# Fitting a nanobody to helices and loops on a polymerase beta domain

A surface that mixes acidic side chains, leucines and exposed backbone poses a chemical problem. A binder has to cover the oily groups while finding partners for any polar atoms it takes away from water. The site studied here, on a bacterial DNA polymerase beta domain protein region, spreads that mixture across helices and loops.

Target sequence: MDRQGVLDLLDAHRDRLDEFAVKALFLFGSVARDEARSDSDVDFLVEFDRPVGLFTLLGLKAYLEELLGCSVDVGTPSSLRPHLRERVLREAVRAI

Starting nanobody (VHH): EVQLVESGGGLVQAGGSLRLSCVASGIAFLSIGMAWYRQPPGNERDWVATITNLATAYADSVKGRFTVSRDNAKNTLYLQMNSLEPEDTATYYCWDKRRKIWGQGTLVTVSS

Backbone model:
């Protein structure tokens, strides 16, 4: 699935993402660069609109995996190491 | 051993329709995520469509013309292709996104 395919699916399912307290969701990595292969994982950064526990993050990951049909990685901007944060935010594409 | 076998390819005139099938064997059920890819002559494999338990998605070049569907009871993935264009000429492959397995491919040729 290419970048636009991922963006279209996420846009069509905004209401479910809101139920996970998602304020913003960003693509990064190979899908965001439009370099995804058939076996690529999908990498996300999430901002929540309120503090959430581990179960919410794991639930969001499972939902995104079911929605996209492949493995996803979900992290928060605060979990990025500083030197990776600049590069990731520069290439990130806003999906929500 | 899991195997995917595509069928339904052939020669068709521009504006015509074809329905492709992909039958999975050696498993109890299709993966949550299944996809169609195509390889035009002399080119790389391009994504065509994805189906999951929750949604379908399409490449811009096929939106409104192609429909992906599946029958889990038959372990079969389908691609309905309408309004075919010569640019749709390719070998079509089904892809199991979780198991990372390709089918053998079925050739579709669209004549002008």
């Amino acid at each position: 699935m290419d970048r636009q395919g991922v963006l279209d699916l996420l846009d069509a399912h905004r209401d479910r993402l809101d139920e996970f307290a998602v304020k913003a969701l960003f693509l990064f990595g190979s899908v965001a660069r439009d370099e995804a292969r058939s076996d690529s994982d999908v990498d996300f950064l999430v901002e929540f609109d309120r503090p959430v526990g581990l179960f919410t993050l794991l639930g969001l990951k499972a939902y995104l995996e079911e929605l996209l049909g492949c493995s996803v990685d979900v992290g928060t901007p605060s979990s990025l190491r500083p030197h990776l944060r600049e590069r990731v935010l520069r290439e990130a594409v806003r999906a929500i | 051993e899991v195997q995917l076998v595509e069928s339904g390819g052939g020669l068709v005139q521009a504006g015509g329709s074809l329905r492709l099938s992909c039958v999975a064997s050696g498993i109890a059920f299709l993966s949550i995520g299944m996809a169609w890819y195509r390889q035009p002559p002399g080119n790389e494999r391009d994504w065509v469509a994805t189906i999951t338990n929750l949604a379908t998605a399409y490449a811009d070049s096929v939106k409104g013309r192609f429909t992906v569907s599946r029958d889990n009871a038959k372990n079969t993935l389908y691609l309905q292709m309408n309004s075919l264009e010569p640019e749709d000429t390719a070998t079509y492959y089904c892809w199991d996104k979780r198991r990372k397995i390709w089918g053998q491919g079925t050739l579709v040729t669209v004549s002008s």

Residues are numbered sequentially along each chain, not by an antibody scheme. Every structure and binding outcome here comes from prediction, and nothing has been measured.

In the starting model, the nanobody's CDR2 lies against helical target residues, including Y63, E66, L67 and L68. CDR3 reaches the target loops at S38, D39, G69 and C70, while the framework meets the target's N-terminal region. Each round makes substitutions in the parent sequence, meaning the best design so far, and is judged against it.

## CDR2 and its surroundings

Round 1 combines I32V in CDR1 with T50P and T52I in CDR2. In the parent, I32 grazes target E66 and T50 rests against target M1. T52 touches target L67 and L68 and hydrogen-bonds to the backbone of E66 and L67. The combination is predicted to be severely damaging, and no reliable complex emerges. Isoleucine lacks threonine's hydroxyl and proline may distort the strand, but the cause cannot be assigned to one substitution.

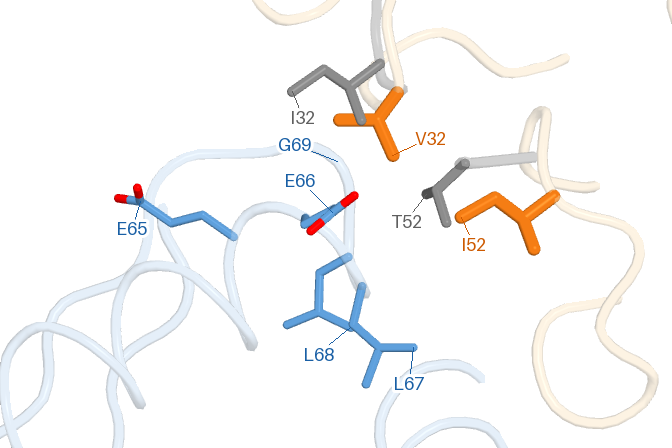
T52I and I32V are laid onto the earlier pose near target E65 to G69, with old side chains gray, new ones orange and target residues blue. These views use one predicted model apiece and draw its polar contacts as dashes; the text counts only contacts that most of the models share.

Round 2 tests L54V in CDR2, where leucine lies against target Y63, E66 and L67. Predicted affinity is lower. Valine keeps E66 and L67 but no longer reaches Y63, and the binder's T52 loses its packing with target L67. Being nonpolar is apparently not enough here, and the length of the side chain probably matters too.

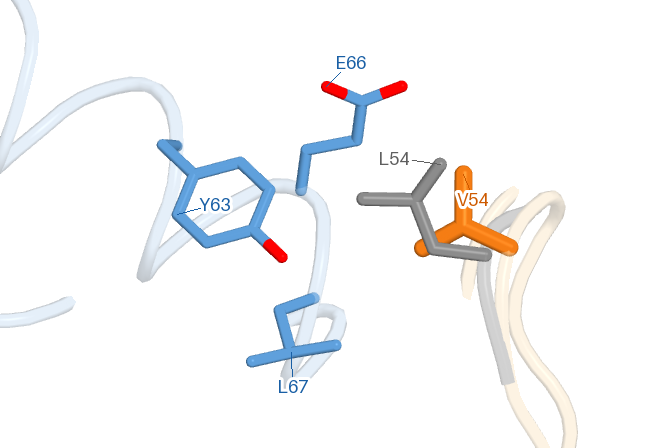
L54V is shown with target Y63, E66 and L67.

Round 3 brings together L54K, A57G and W95N. Besides the leucine just described, these replace A57, which touches target M1 and L9, and CDR3's W95, which covers target S38 and D39 and hydrogen-bonds to the S38 backbone. This variant is expected to be a much weaker binder, and its placement is uncertain. Nonpolar surface is altered or removed at separate parts of the interface, and any of these changes could be responsible.

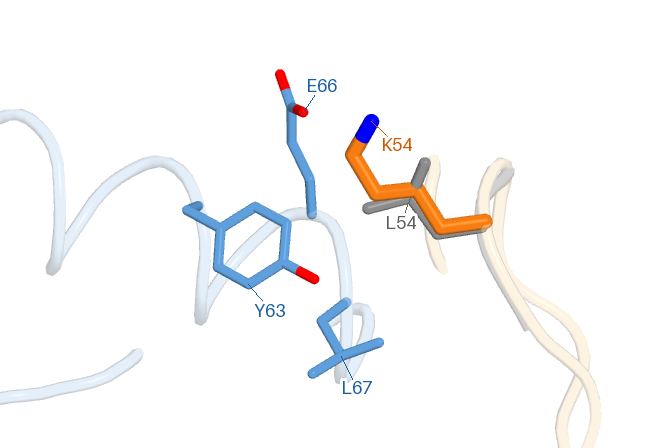
L54K is shown with target Y63, E66 and L67.

In round 4 the substitutions are I32L, T56V and K100Y. I32 and T56 only brush target E66 and L9, respectively, while K100 in CDR3 lies against target D39. The set is predicted to be strongly deleterious, leaving no trustworthy model of the complex. Removing a positive charge beside an aspartate is a plausible cost, although it is not tested alone.

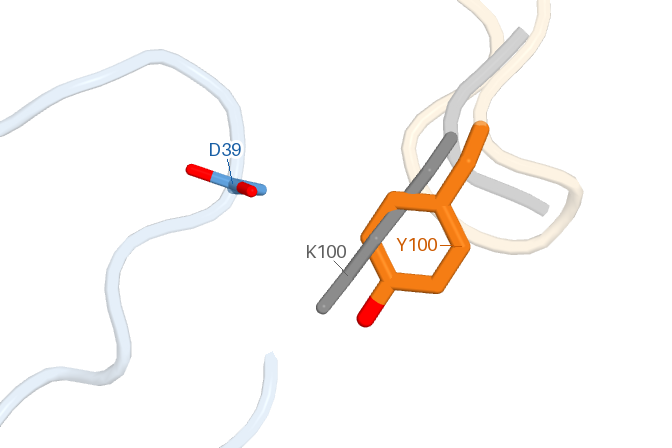
K100Y is shown beside target D39.

Round 5 makes the single substitution T50S, at the threonine resting on target M1. It is expected to hurt. Serine hardly reaches M1, and the binder's K97 trades its contact with target C70 for a hydrogen bond to the L68 backbone. Since serine keeps the hydroxyl and lacks only a methyl group, lost nonpolar contact with the methionine is the likely explanation.

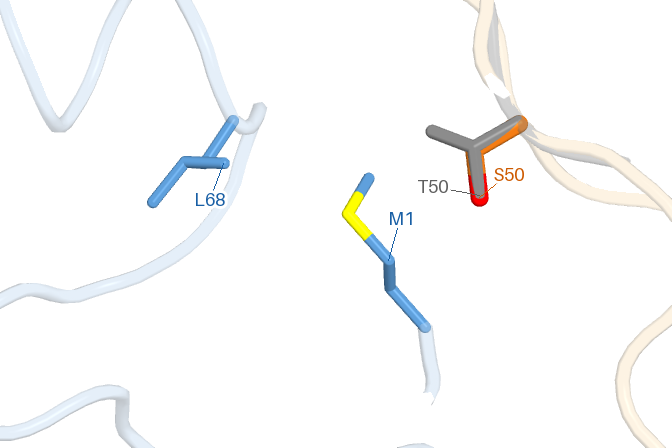
T50S is shown with target M1 and L68.

## CDR1 and the neighboring helix contacts

Round 6 introduces F29S in CDR1, where phenylalanine has no persistent contact with the target. The substitution is predicted to be advantageous, and this variant becomes the parent sequence. Serine makes no lasting contact either, so the interface does not explain the gain. An effect on the loop's own shape is possible.

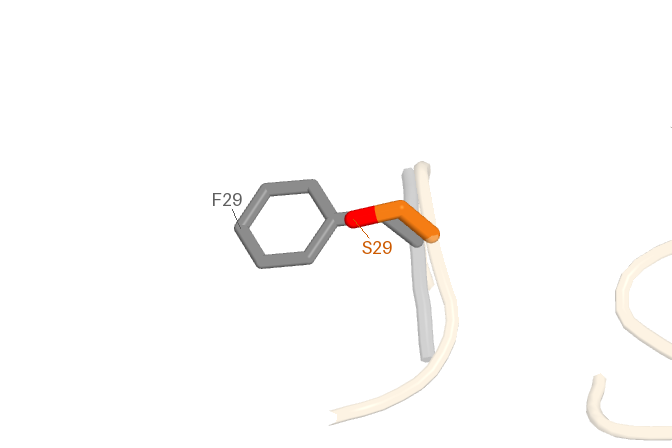
F29S is shown with no target residue near enough to draw.

Round 7 changes CDR2 through T50K, T52V and L54I. The original residues meet target M1, the E66 to L68 stretch and the Y63 patch, respectively. Predicted affinity is far lower, and the binder finds no dependable position. Valine resembles threonine in shape but has no side-chain hydrogen bond to offer, and isoleucine branches closer to the backbone than leucine. Either could disturb the fit, as could the lysine.

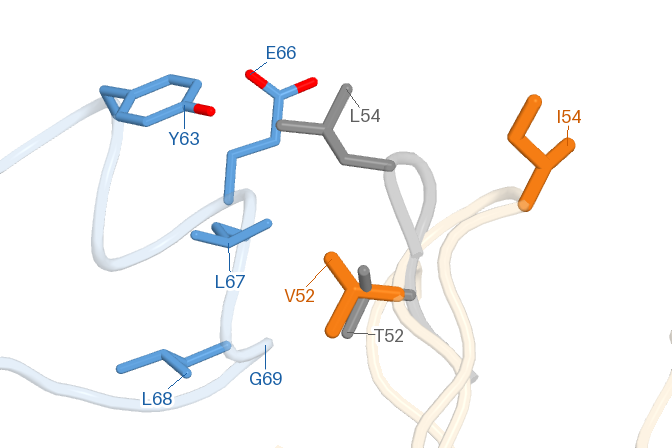
T52V and L54I are laid onto the earlier pose beside target Y63 and E66 to G69.

Round 8 tries I32Y alone, replacing an isoleucine that skims target E65 and E66. The result is expected to be a weaker binder. Tyrosine settles into no consistent target contact, so in this background the ring seems to add bulk without finding a partner.

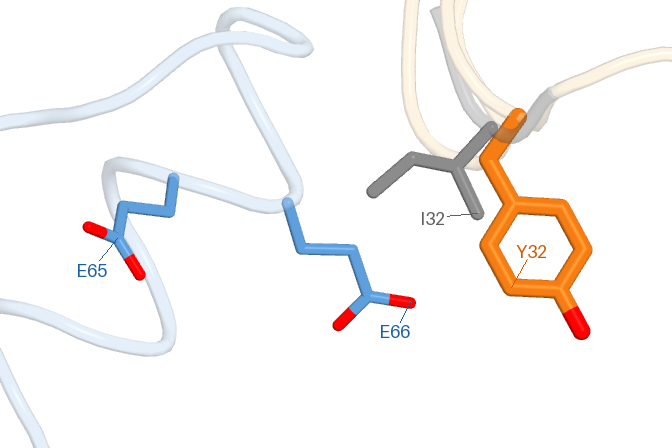
I32Y is shown with target E65 and E66.

With L54H, round 9 returns to the leucine lying on target Y63, E66 and L67. The change is predicted to be highly damaging. Histidine appears at a different place altogether, touching target Q4 and D8 and hydrogen-bonding to D8, which indicates that the modelled binder has shifted. A polar ring probably suits the original patch poorly, and its new hydrogen bonds do not make up the loss.

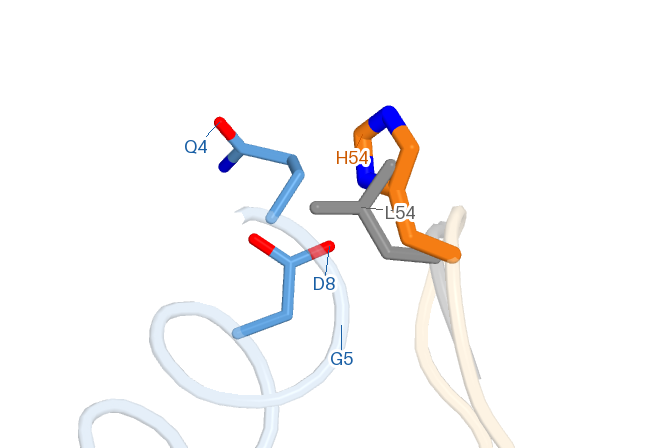
L54H is shown near target Q4, G5 and D8, with the old binder laid onto the new pose.

Round 10 places G33D in CDR1, where glycine lightly touches target G69. This is predicted to be deleterious. Aspartate sits more firmly against G69 and the binder's N53 gains a hydrogen bond to target E66, but framework Y37 loses its bond to the target M1 backbone. That loss, or the added negative charge near an acidic helix, may outweigh the gains.

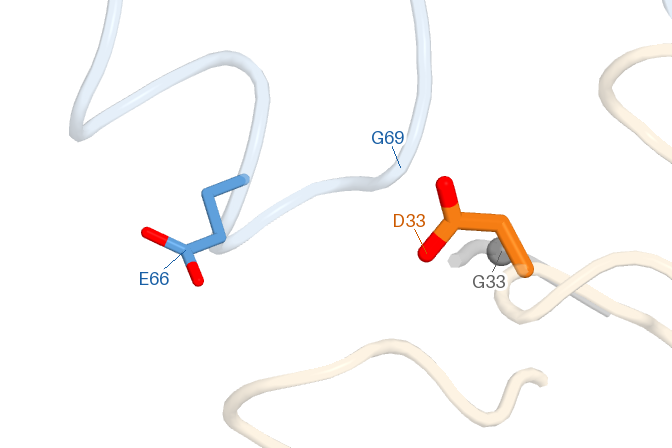
G33D is shown with target E66 and G69.

Round 11 joins I32Y to M34A and A57V. In the parent, I32 skims target E65 and E66, M34 has no regular target contact, and A57 touches target M1. The combination is predicted to be tolerated, with no clear gain, so the parent stays. Y32 now reaches target G69 and V57 adds target G5, while K97 loses target C70. Because I32Y alone was unfavorable, one or both companions appear to offset it.

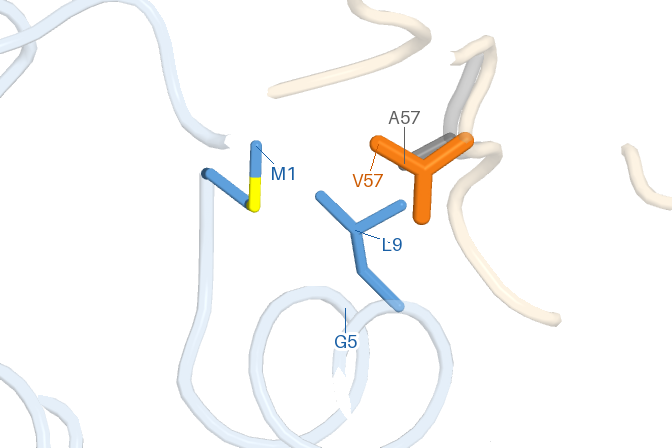
A57V is shown with target M1, G5 and L9.

## CDR3 and the target's G69 loop

Round 12 combines S29G with K97Q and R98W in CDR3. S29 stays clear of the target, K97 lies along target G69 and C70, and R98 just grazes G69. Predicted affinity is higher, and all three substitutions enter the parent sequence.

G29 remains out of contact. Q97 hydrogen-bonds to the backbone of target L68 and G69, and W98 spreads over target E65, C70 and S71. Elsewhere, I32 moves against target G69, K100 gains a hydrogen bond to the target D39 backbone and a salt bridge with D41, and A57 loses target M1. An amide suits exposed backbone and an indole can cover a broad surface, so both plausibly help, though no substitution is isolated.

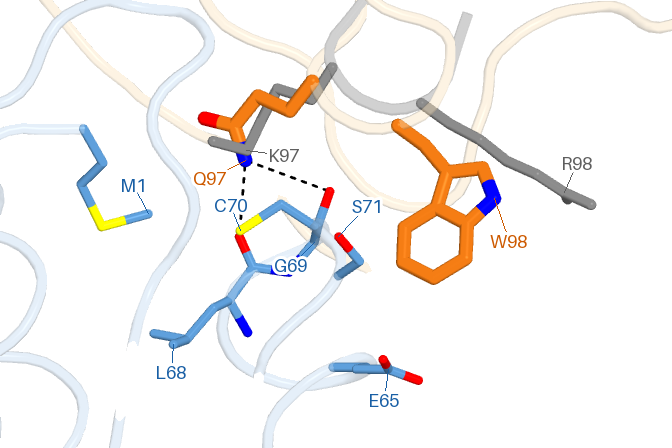
K97Q and R98W are shown with target M1, E65 and L68 to S71.

Round 13 applies T52V, Y58A and Q97R. T52 bonds to the backbone of target E66 and L67 and touches L67 to G69. Y58 bonds through its own backbone to target Q4, and Q97 bonds to the target L68 and G69 backbone. Together the changes are expected to hurt badly, and no convincing complex is obtained. Disrupted backbone recognition is a reasonable guess, but the individual effects are unknown.

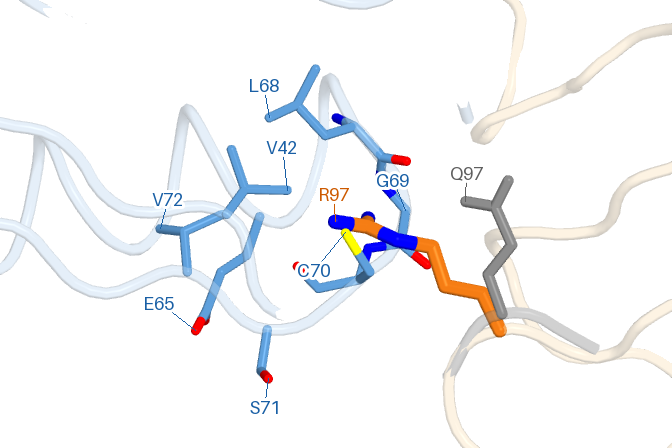
Q97R is laid onto the earlier pose among target V42, E65 and L68 to V72.

## Where CDR1 and CDR2 meet the target's helices and loop

Round 14 consists of I32F, L54Q and Y58G. I32 now lies on target G69, L54 still meets target Y63, E66 and L67, and Y58 has its backbone bond to target Q4. The variant is expected to be a far weaker binder. F32 only skims G69, and G58 has no lasting contact. Q54 hydrogen-bonds to E66 and keeps L67 but loses Y63. That fits the earlier behavior of position 54, although the other substitutions may share the blame.

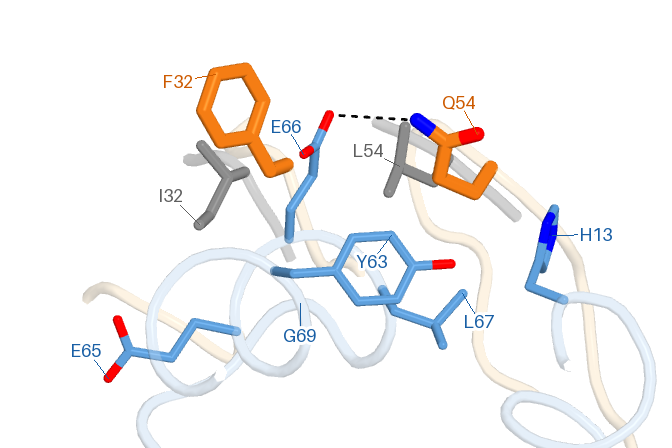
L54Q and I32F are shown with target H13, Y63, E65 to L67 and G69.

Round 15 tests L54T by itself, again replacing the leucine against target Y63, E66 and L67. Predicted affinity is lower. Threonine misses Y63 and makes only faint contact with the other two. Like valine, it is short and branches early, which supports the inference that this patch needs leucine's reach.

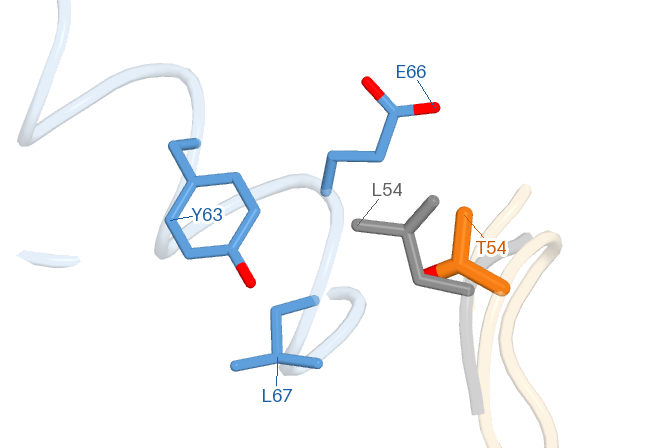
L54T is shown with target Y63, E66 and L67.

In round 16, A59P replaces a CDR2 alanine that brushes target Q4. The substitution is predicted to be neutral, and the parent is kept. Proline holds no regular contact with the target, which suggests that the alanine's light touch contributes little.

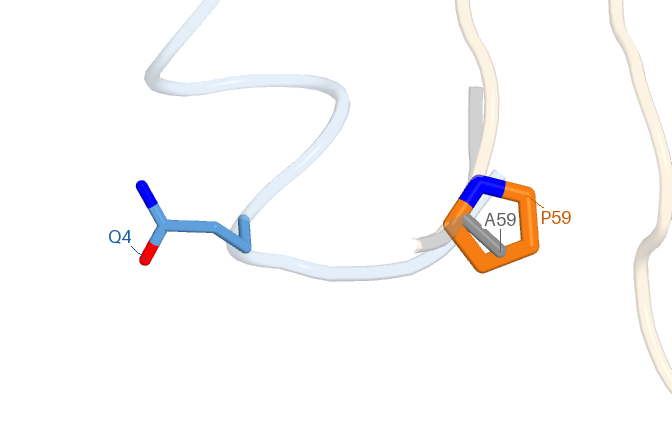
A59P is shown near target Q4.

Round 17 removes the side chain lying on target G69, through I32G. This is predicted to be beneficial, and the variant becomes the parent sequence. G32 scarcely touches G69, but W98 gains a hydrogen bond to that residue's backbone, while K100 loses its salt bridge with target D41. Clearing space may let the tryptophan settle more favorably, so one residue's lost contact can benefit another.

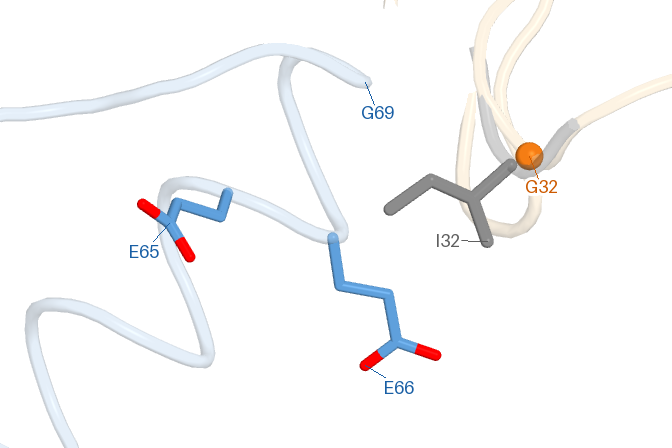
I32G is shown with target E65, E66 and G69.

Round 18 makes T50K alone, at the threonine touching target M1. It is predicted to be tolerated without improving on the parent, and it is not carried forward. Lysine keeps M1, reaches target G69 and hydrogen-bonds to the L68 and G69 backbone. Q97 gives up those same bonds, instead bonding to the target S38 backbone and touching C70, and W98 loses its G69 bond. The lysine seems to take over partners that were already satisfied. Its tolerance here also suggests that round 7 may have suffered mainly from its other substitutions, although the parent has changed since then.

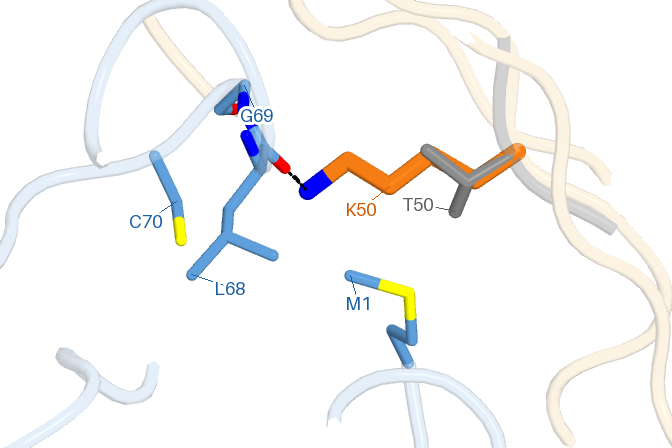
T50K is shown with target M1, L68, G69 and C70.

## The whole interface

The best design is the one from round 17, which differs from the start by F29G (by way of serine), I32G, K97Q and R98W. Its predicted affinity is much higher than the starting nanobody's, and its interface is modelled with confidence.

Final sequence: EVQLVESGGGLVQAGGSLRLSCVASGIAGLSGGMAWYRQPPGNERDWVATITNLATAYADSVKGRFTVSRDNAKNTLYLQMNSLEPEDTATYYCWDQWRKIWGQGTLVTVSS

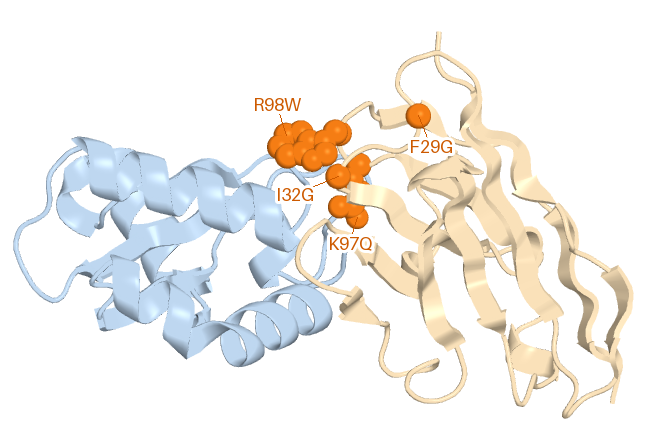
The final complex has the target in pale blue, the binder in pale orange and side chains that differ from the start as orange spheres.

The predictions favor leucine at binder position 54, spanning target Y63, E66 and L67, and this is the best-supported requirement. They also favor keeping T52 against the target L67 backbone, although it was only ever replaced in combinations. Position 50 appears to need enough side chain to reach target M1, as threonine and lysine do and serine hardly does.

At the target's G69 loop, the favored arrangement is a hydrogen-bonding amide at binder position 97, a broad aromatic ring at 98 and glycine at 32. Small residues are favored at position 29, for reasons the contacts leave open. The binder's Y37, W95, K100 and W102 hold the target's S38 and D39 loop, W47 covers its N-terminus, and K63 pairs with target D8, though none of these is tested individually.

The predictions argue against short or polar residues at binder position 54, aspartate at 33 and, less certainly, removal of the hydroxyl at 52. They also show no benefit from adding a hydrogen-bond donor that merely displaces those already paired with the target's backbone.